The target is the cell filamentation protein Fic from Corynebacterium.

Target sequence: MTPEQLLLVAREFCAQHKVTVTNFGALVAAASLSTAKMEGIAIHGNRVQAARAMRDLLVAYPALNAHNDAFATVCARVYMEIEDRLSLR

Starting nanobody, numbered sequentially along the chain: QVQLVESGGGLVQAGGSLRLSCAASGLTPFIYRLGWFRQAPGKEREFVAAITYSGRTYYADSVKGRFTISRDNSKNTQYLQMNSLKPEDTAVYYCAALSLVTGYSPEEADYWGQGTQVTVSS

Predicted structure:
Amino acid sequence: MTPEQLLLVAREFCAQHKVTVTNFGALVAAASLSTAKMEGIAIHGNRVQAARAMRDLLVAYPALNAHNDAFATVCARVYMEIEDRLSLR
Amino acid sequence: QVQLVESGGGLVQAGGSLRLSCAASGLTPFIYRLGWFRQAPGKEREFVAAITYSGRTYYADSVKGRFTISRDNSKNTQYLQMNSLKPEDTAVYYCAALSLVTGYSPEEADYWGQGTQVTVSS
Repeated sequence: MTPEQLLLVAREFCAQHKVTVTNFGALVAAASLSTAKMEGIAIHGNRVQAARAMRDLLVAYPALNAHNDAFATVCARVYMEIEDRLSLR
Repeated sequence: QVQLVESGGGLVQAGGSLRLSCAASGLTPFIYRLGWFRQAPGKEREFVAAITYSGRTYYADSVKGRFTISRDNSKNTQYLQMNSLKPEDTAVYYCAALSLVTGYSPEEADYWGQGTQVTVSS
């Protein structure tokens, strides 16, 4: 997931929940973590681990002025949907 | 502003085929599952099919093996190929967009098309 994709998720979430982004760096960090690689190899064993890591990062490092736990869950759900390669559900 | 426009409905004989199209505008494709619902006269609206951004598909039991949903993310368009049509498939078919942000339910959508009539004669 790119930072641009995650910003679009944040914009839709913020519109629904009447909140604002206060830390764009948290969005960039979460997006970067979701695709993190070392020497061309993904650091997460599977997409569930990557989604969980991104959620946990956003809980610990909030991007919004409120509702960050819910936002983190939504981001993980969107990640799972776009990274689904017809494997596990 | 989100807009969903269906096309391809019509009258067809039992055993025939029909292809529905739905063009979407004003939505961010990866945030939405796309799908089809239908409503026959005197019945509640029912789920038919859905497709995720990555291409994973879901079908109601009544249409499995006969209907195929697909999407073209570059065109923001989804399609429903309906084969082996039966009189009980007669309904108004609605294009739908289901946001991952607002919570997902197969019975609920955030945006709806106007509907297209499909009539299957015996």

All structures and effects on binding described here come from computational prediction, and none has been measured.

The first mutant, p.Arg56Met/p.Tyr58Arg, is disfavored by the calculation. In the starting nanobody's CDR2, Arg56 forms a salt bridge with target Asp84, and Tyr58 rests against target Arg89. The mutant cannot be placed reliably, so its contacts are unknown. Methionine cannot keep the salt bridge, and a new arginine might repel Arg89, but the two effects cannot be separated here. The starting design remains the current lead.

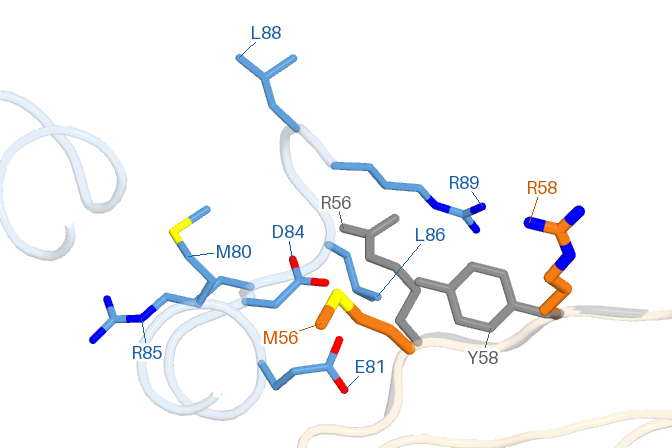
The p.Arg56Met/p.Tyr58Arg mutant overlaid on the earlier pose near target Asp84 and Arg89, with old side chains gray, new ones orange and target residues blue. These views use one predicted model apiece and draw its polar contacts as dashes; some don't hold up in repeat predictions, and the text doesn't count them.

With p.Tyr32Leu in CDR1, predicted affinity decreases sharply. The nanobody's Tyr32 both lies against target Glu12 and hydrogen-bonds to it, whereas the leucine version has no dependable binding geometry. Leucine lacks both the flat ring and the hydroxyl, and either may be needed beside this carboxylate.

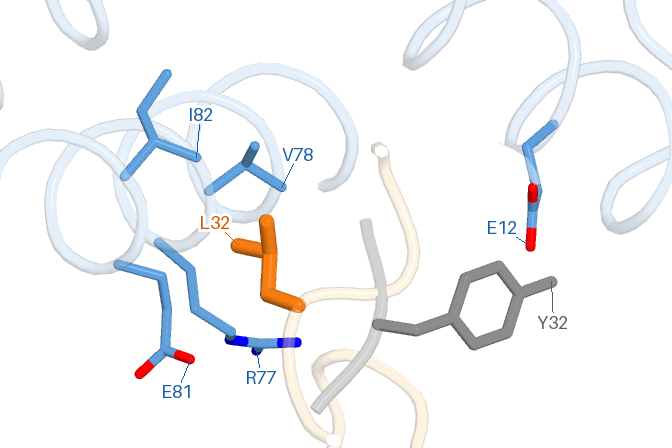
The p.Tyr32Leu mutant overlaid on the earlier pose, with target Glu12, Arg77 and Glu81.

The pair p.Ile31Thr/p.Val101Leu is predicted to destabilize the complex. In CDR1, Ile31 touches target Val9 and Glu12; threonine adds a hydrogen bond to Glu12 but gives up Val9. In CDR3, Val101 fits against target Glu12, Phe13 and Val74; leucine loses Phe13, and neighboring Thr102 leaves target Gln16. The new polar bond apparently does not repay the lost packing.

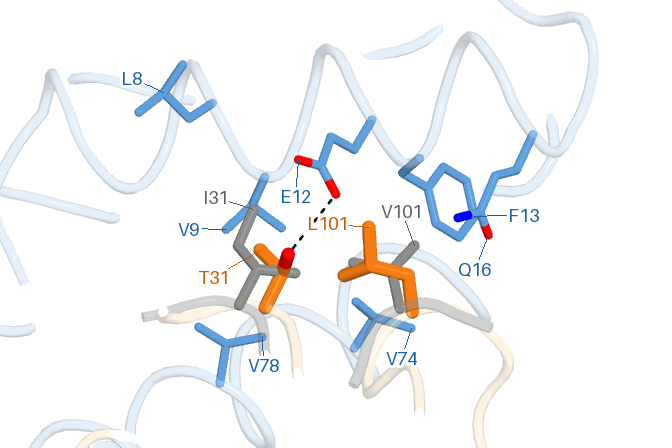
The p.Ile31Thr/p.Val101Leu mutations with target Val9, Glu12, Phe13, Gln16 and Val74.

The mutation p.Arg56Asn is predicted to be harmless, though no improvement, and is not kept. The salt bridge to target Asp84 disappears, and asparagine finds no lasting partner. That bridge therefore seems dispensable, which suggests its loss alone does not explain the first mutant.

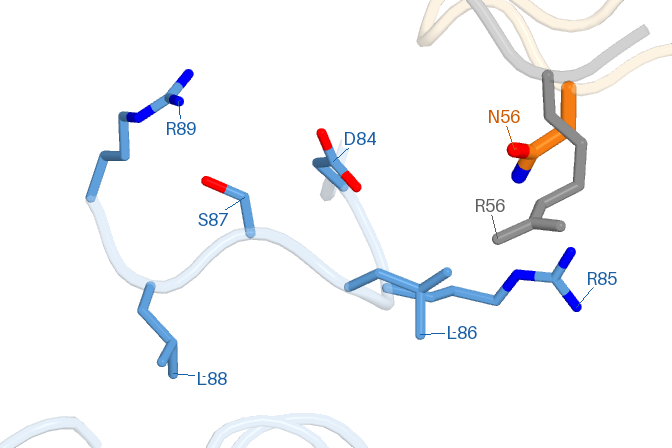
The p.Arg56Asn mutation beside the target loop from Asp84 to Arg89.

The calculation strongly disfavors p.Ile31His/p.Tyr32Leu. The lead's CDR1 contacts with target Val9 and Glu12 give way to an uncertain pose. Since p.Tyr32Leu was already very damaging on its own, this mutant says little about histidine, except that it offers no rescue.

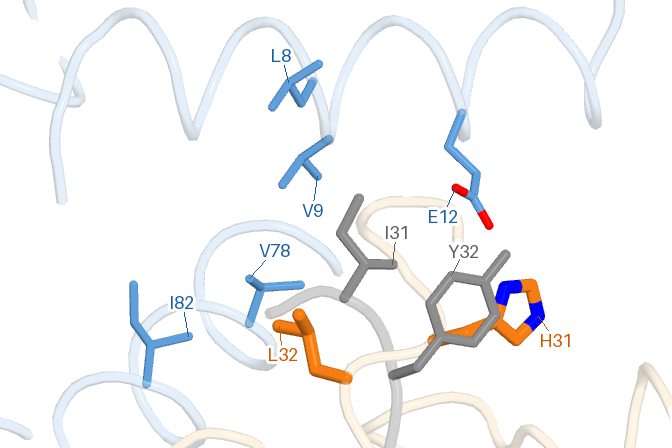
The p.Ile31His/p.Tyr32Leu mutant overlaid on the earlier pose, with target Leu8, Val9 and Glu12.

Combining p.Ser54Arg/p.Thr102Glu is predicted to be very harmful. In the lead, Ser54 of CDR2 hydrogen-bonds to the target backbone at Glu81 and Asp84, while Thr102 of CDR3 leans on target Gln16. No trustworthy arrangement emerges for the mutant. Arginine may not suit the close approach to the backbone, or glutamate may be unwelcome near an already acidic helix.

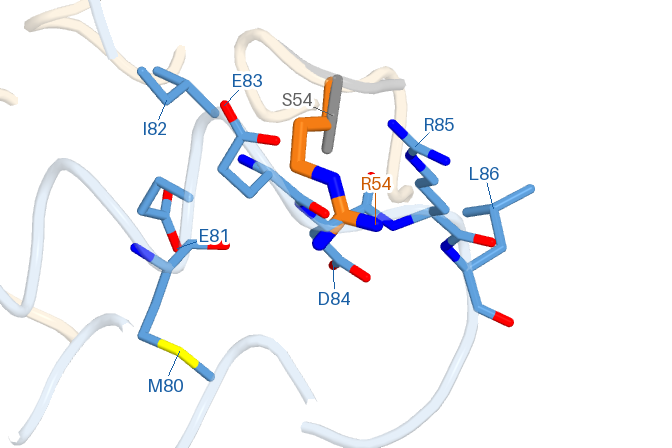
The p.Ser54Arg mutation overlaid on the earlier pose, with target residues Met80 to Leu86.

Predicted affinity is essentially unchanged by p.Gly103Arg in CDR3. Glycine only grazes target Arg77, and the new arginine hydrogen-bonds to it through its own main chain. The added side chain finds no evident role, and the starting design stays in the lead.

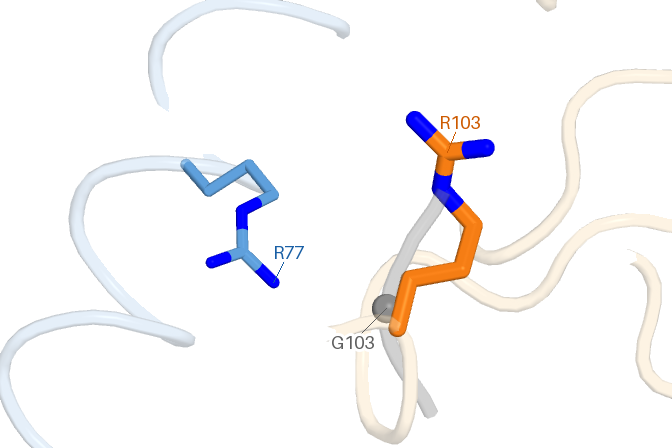
The p.Gly103Arg mutation with target Arg77.

The mutant p.Arg56Pro/p.Leu100Ser is predicted to destabilize the complex severely. Besides the Arg56 salt bridge, it removes CDR3's Leu100, which nestles against target Val78 and Glu81 while its backbone hydrogen-bonds to target Arg77. The resulting pose is too uncertain to read. Serine could leave a nonpolar gap, but proline could also distort CDR2.

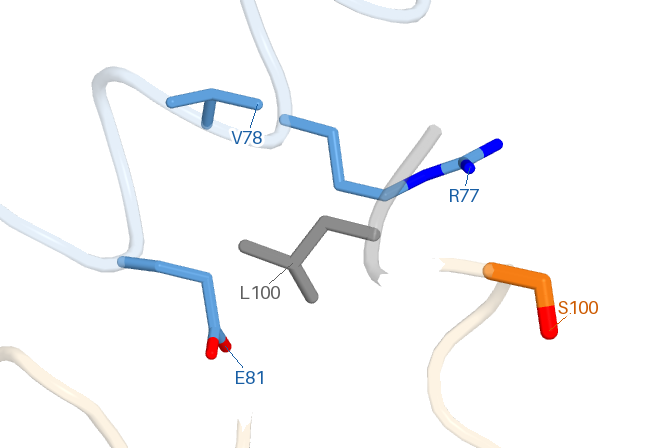
The p.Leu100Ser mutation overlaid on the earlier pose, with target Arg77, Val78 and Glu81.

The CDR3 mutation p.Glu107Tyr is favored by the calculation and becomes the current lead. Neither glutamate nor tyrosine makes a persistent contact with the target, so the interface does not explain the gain. An indirect effect on loop shape or overall charge is possible.

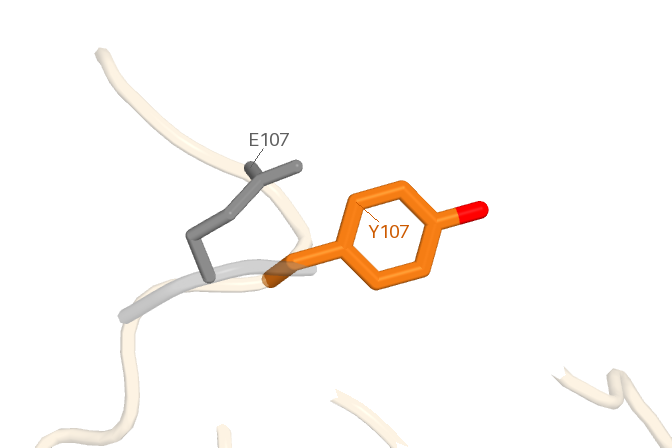
The p.Glu107Tyr mutation, with the old nanobody overlaid on the new pose and no target residue near enough to draw.

With p.Ile31Leu/p.Ser105Gly, predicted affinity increases, and both mutations join the current lead. Leu31 keeps isoleucine's contacts with target Val9 and Glu12 but trades Leu8 for Val78, while the nanobody's Thr28 picks up Leu8. In CDR2, Ser54 stops packing against target Asp84, and Arg56 moves away from the like charge of target Arg47. Position 105, in CDR3, stays off the target before and after. Leucine may fit the nonpolar patch better, although glycine could be contributing through loop conformation.

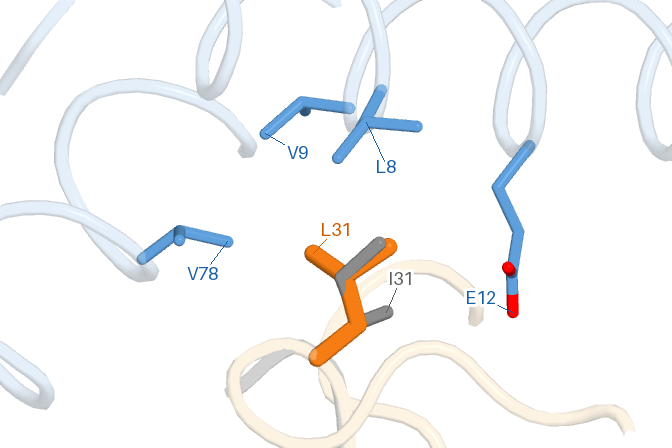
The p.Ile31Leu mutation with target Leu8, Val9, Glu12 and Val78.

In CDR3, p.Ser99Asn is predicted to be harmful. Serine just brushes target Glu12, and asparagine makes a hydrogen bond to it. However, the nanobody's Leu31 loses Glu12 and Val78, Thr28 loses Leu8, and Arg56 returns to the vicinity of target Arg47. Added CDR2 packing on target Ile82 and Asp84 does not appear to compensate for the loosened CDR1.

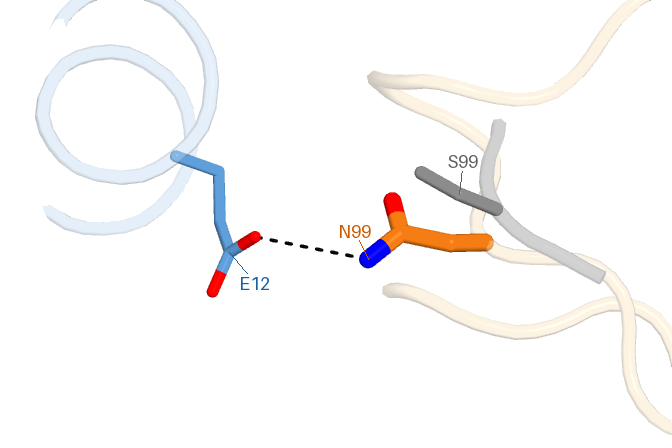
The p.Ser99Asn mutation with target Glu12.

Predicted affinity decreases with p.Tyr32Trp. Tryptophan hardly reaches target Glu12, losing tyrosine's hydrogen bond and close packing. The nanobody's Thr28 also leaves Leu8, while Tyr53 and Ser54 pick up target Ile82 and Asp84. Taken with the leucine result, this suggests that the site needs tyrosine's particular combination of ring and hydroxyl.

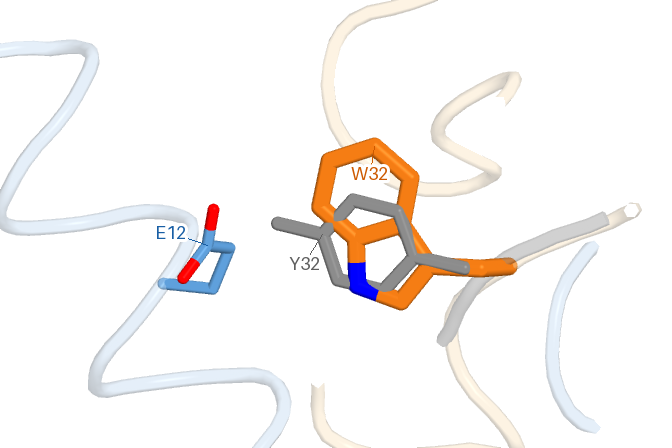
The p.Tyr32Trp mutation with target Glu12.

The mutation p.Ser99Arg is strongly disfavored by the calculation. Where serine made only a glancing contact, arginine forms a salt bridge with target Glu12 and a hydrogen bond to Gln16. Yet CDR1 loses packing between Thr28 and target Leu8, Leu31 and Val78, and Tyr32 and Glu12. As with asparagine, a larger residue here seems to buy polar bonds by displacing its neighbors, and the bulkier one costs more.

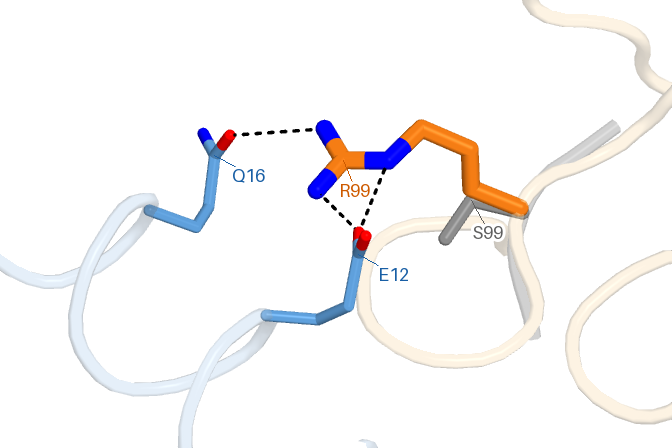
The p.Ser99Arg mutation with target Glu12 and Gln16.

Together, p.Ser54Gly/p.Ser99Asn are predicted to destabilize the complex. Ser54, which touches target Ser87 in the current lead, gives way to a glycine that hydrogen-bonds with Glu81, main chain to main chain. Asn99 again bonds to target Glu12, while Tyr32 loses its own bond there and Thr28 and Leu31 shed packing. Asparagine alone was already unfavorable, so glycine's effect is unclear.

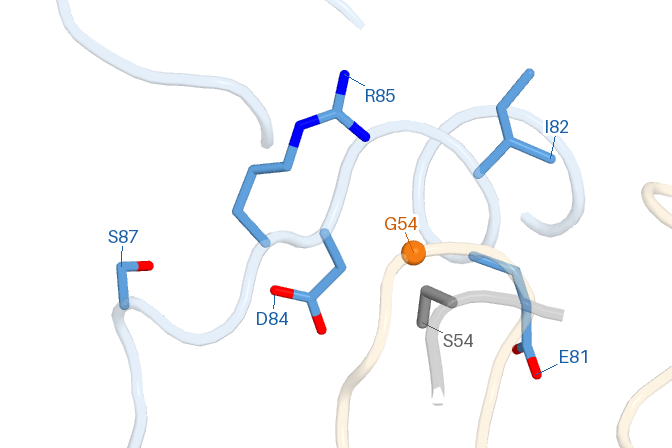
The p.Ser54Gly mutation with target Glu81, Asp84 and Ser87.

For p.Leu100Phe, predicted affinity decreases steeply. Phenylalanine keeps leucine's contact with target Glu81 but loses Val78 and the backbone hydrogen bond to Arg77. The nanobody's Arg33 also loses its salt bridge and packing with Glu81, and Tyr32 no longer lies against Glu12, although Thr52 and Ser54 gain hydrogen bonds to Glu81. The rigid ring is probably too large for the space leucine fills.

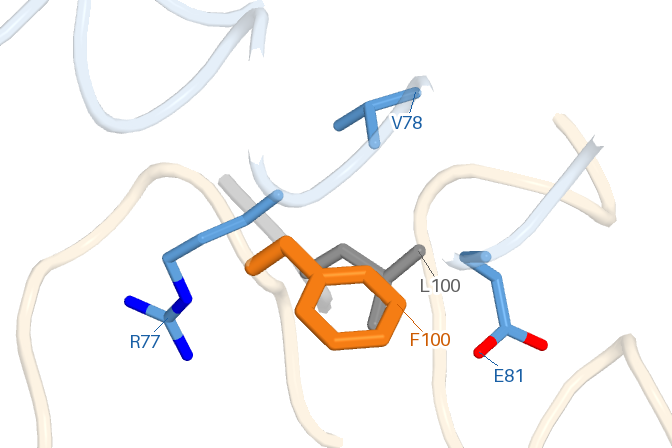
The p.Leu100Phe mutation with target Arg77, Val78 and Glu81.

The pair p.Pro29Ser/p.Ser54Gln is predicted to stabilize the complex and is carried forward as the current lead. Position 29, in CDR1, has no regular target contact as either residue. At position 54, glutamine replaces serine's contact with target Ser87 by packing against Ile82 and Asp84 and hydrogen-bonding to the Ile82 backbone. A neutral amide suits the exposed carbonyls at a helix end, which makes it a plausible cause, but removing proline may also help CDR1 settle.

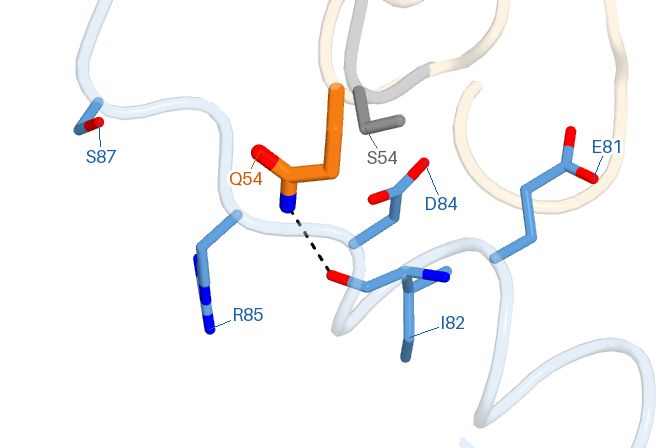
The p.Ser54Gln mutation with target Glu81, Ile82, Asp84 and Ser87.

The CDR2 mutation p.Thr52Val is disfavored by the calculation. Both residues sit against target Glu81, and the nanobody's Tyr53 even gains contact with Ile82, so the contacts offer no clear explanation. Valine has nearly the same shape as threonine, which suggests that a hydroxyl is more comfortable than a methyl beside the carboxylate.

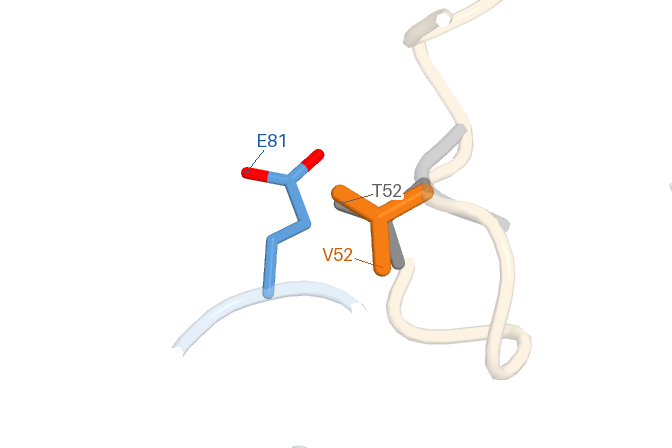
The p.Thr52Val mutation with target Glu81.

The best design overall carries p.Pro29Ser/p.Ile31Leu/p.Ser54Gln/p.Ser105Gly/p.Glu107Tyr. It is predicted to bind far better than the starting nanobody, with a confidently modelled interface.

Final sequence: QVQLVESGGGLVQAGGSLRLSCAASGLTSFLYRLGWFRQAPGKEREFVAAITYQGRTYYADSVKGRFTISRDNSKNTQYLQMNSLKPEDTAVYYCAALSLVTGYGPYEADYWGQGTQVTVSS

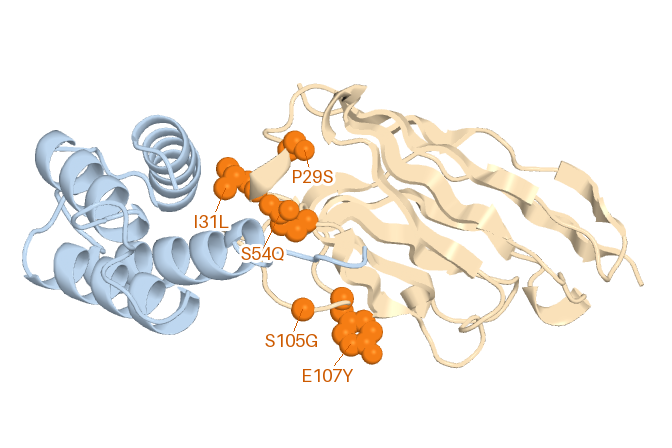
The whole final complex, with the target pale blue, the nanobody pale orange and side chains that differ from the start as orange spheres.

The predictions favor a binder that covers this target's nonpolar helical surface with well-fitting side chains. The nanobody's Phe30, never varied, spans target Gln5, Leu8, Val9, Val78 and Ile82, with Thr28 and Leu31 alongside. Leu100 sits on Val78 and anchors its backbone to Arg77, and Val101 covers Phe13 and Val74.

The target's two contacted glutamates call for specific polar partners: Tyr32 and a small Ser99 for Glu12, and Arg33 and Thr52 for Glu81. The best design also offers Gln54 to the target backbone at Ile82, whereas the Arg56 salt bridge to Asp84 appears optional. Away from the target, Tyr107 is favored, and Ser29 and Gly105 belong to favored pairs.

The calculations argue against replacing Tyr32, enlarging position 99 or 100, and making position 52 nonpolar. Against this target, an extra hydrogen bond or salt bridge is not predicted to help when it comes at the expense of the surrounding packing.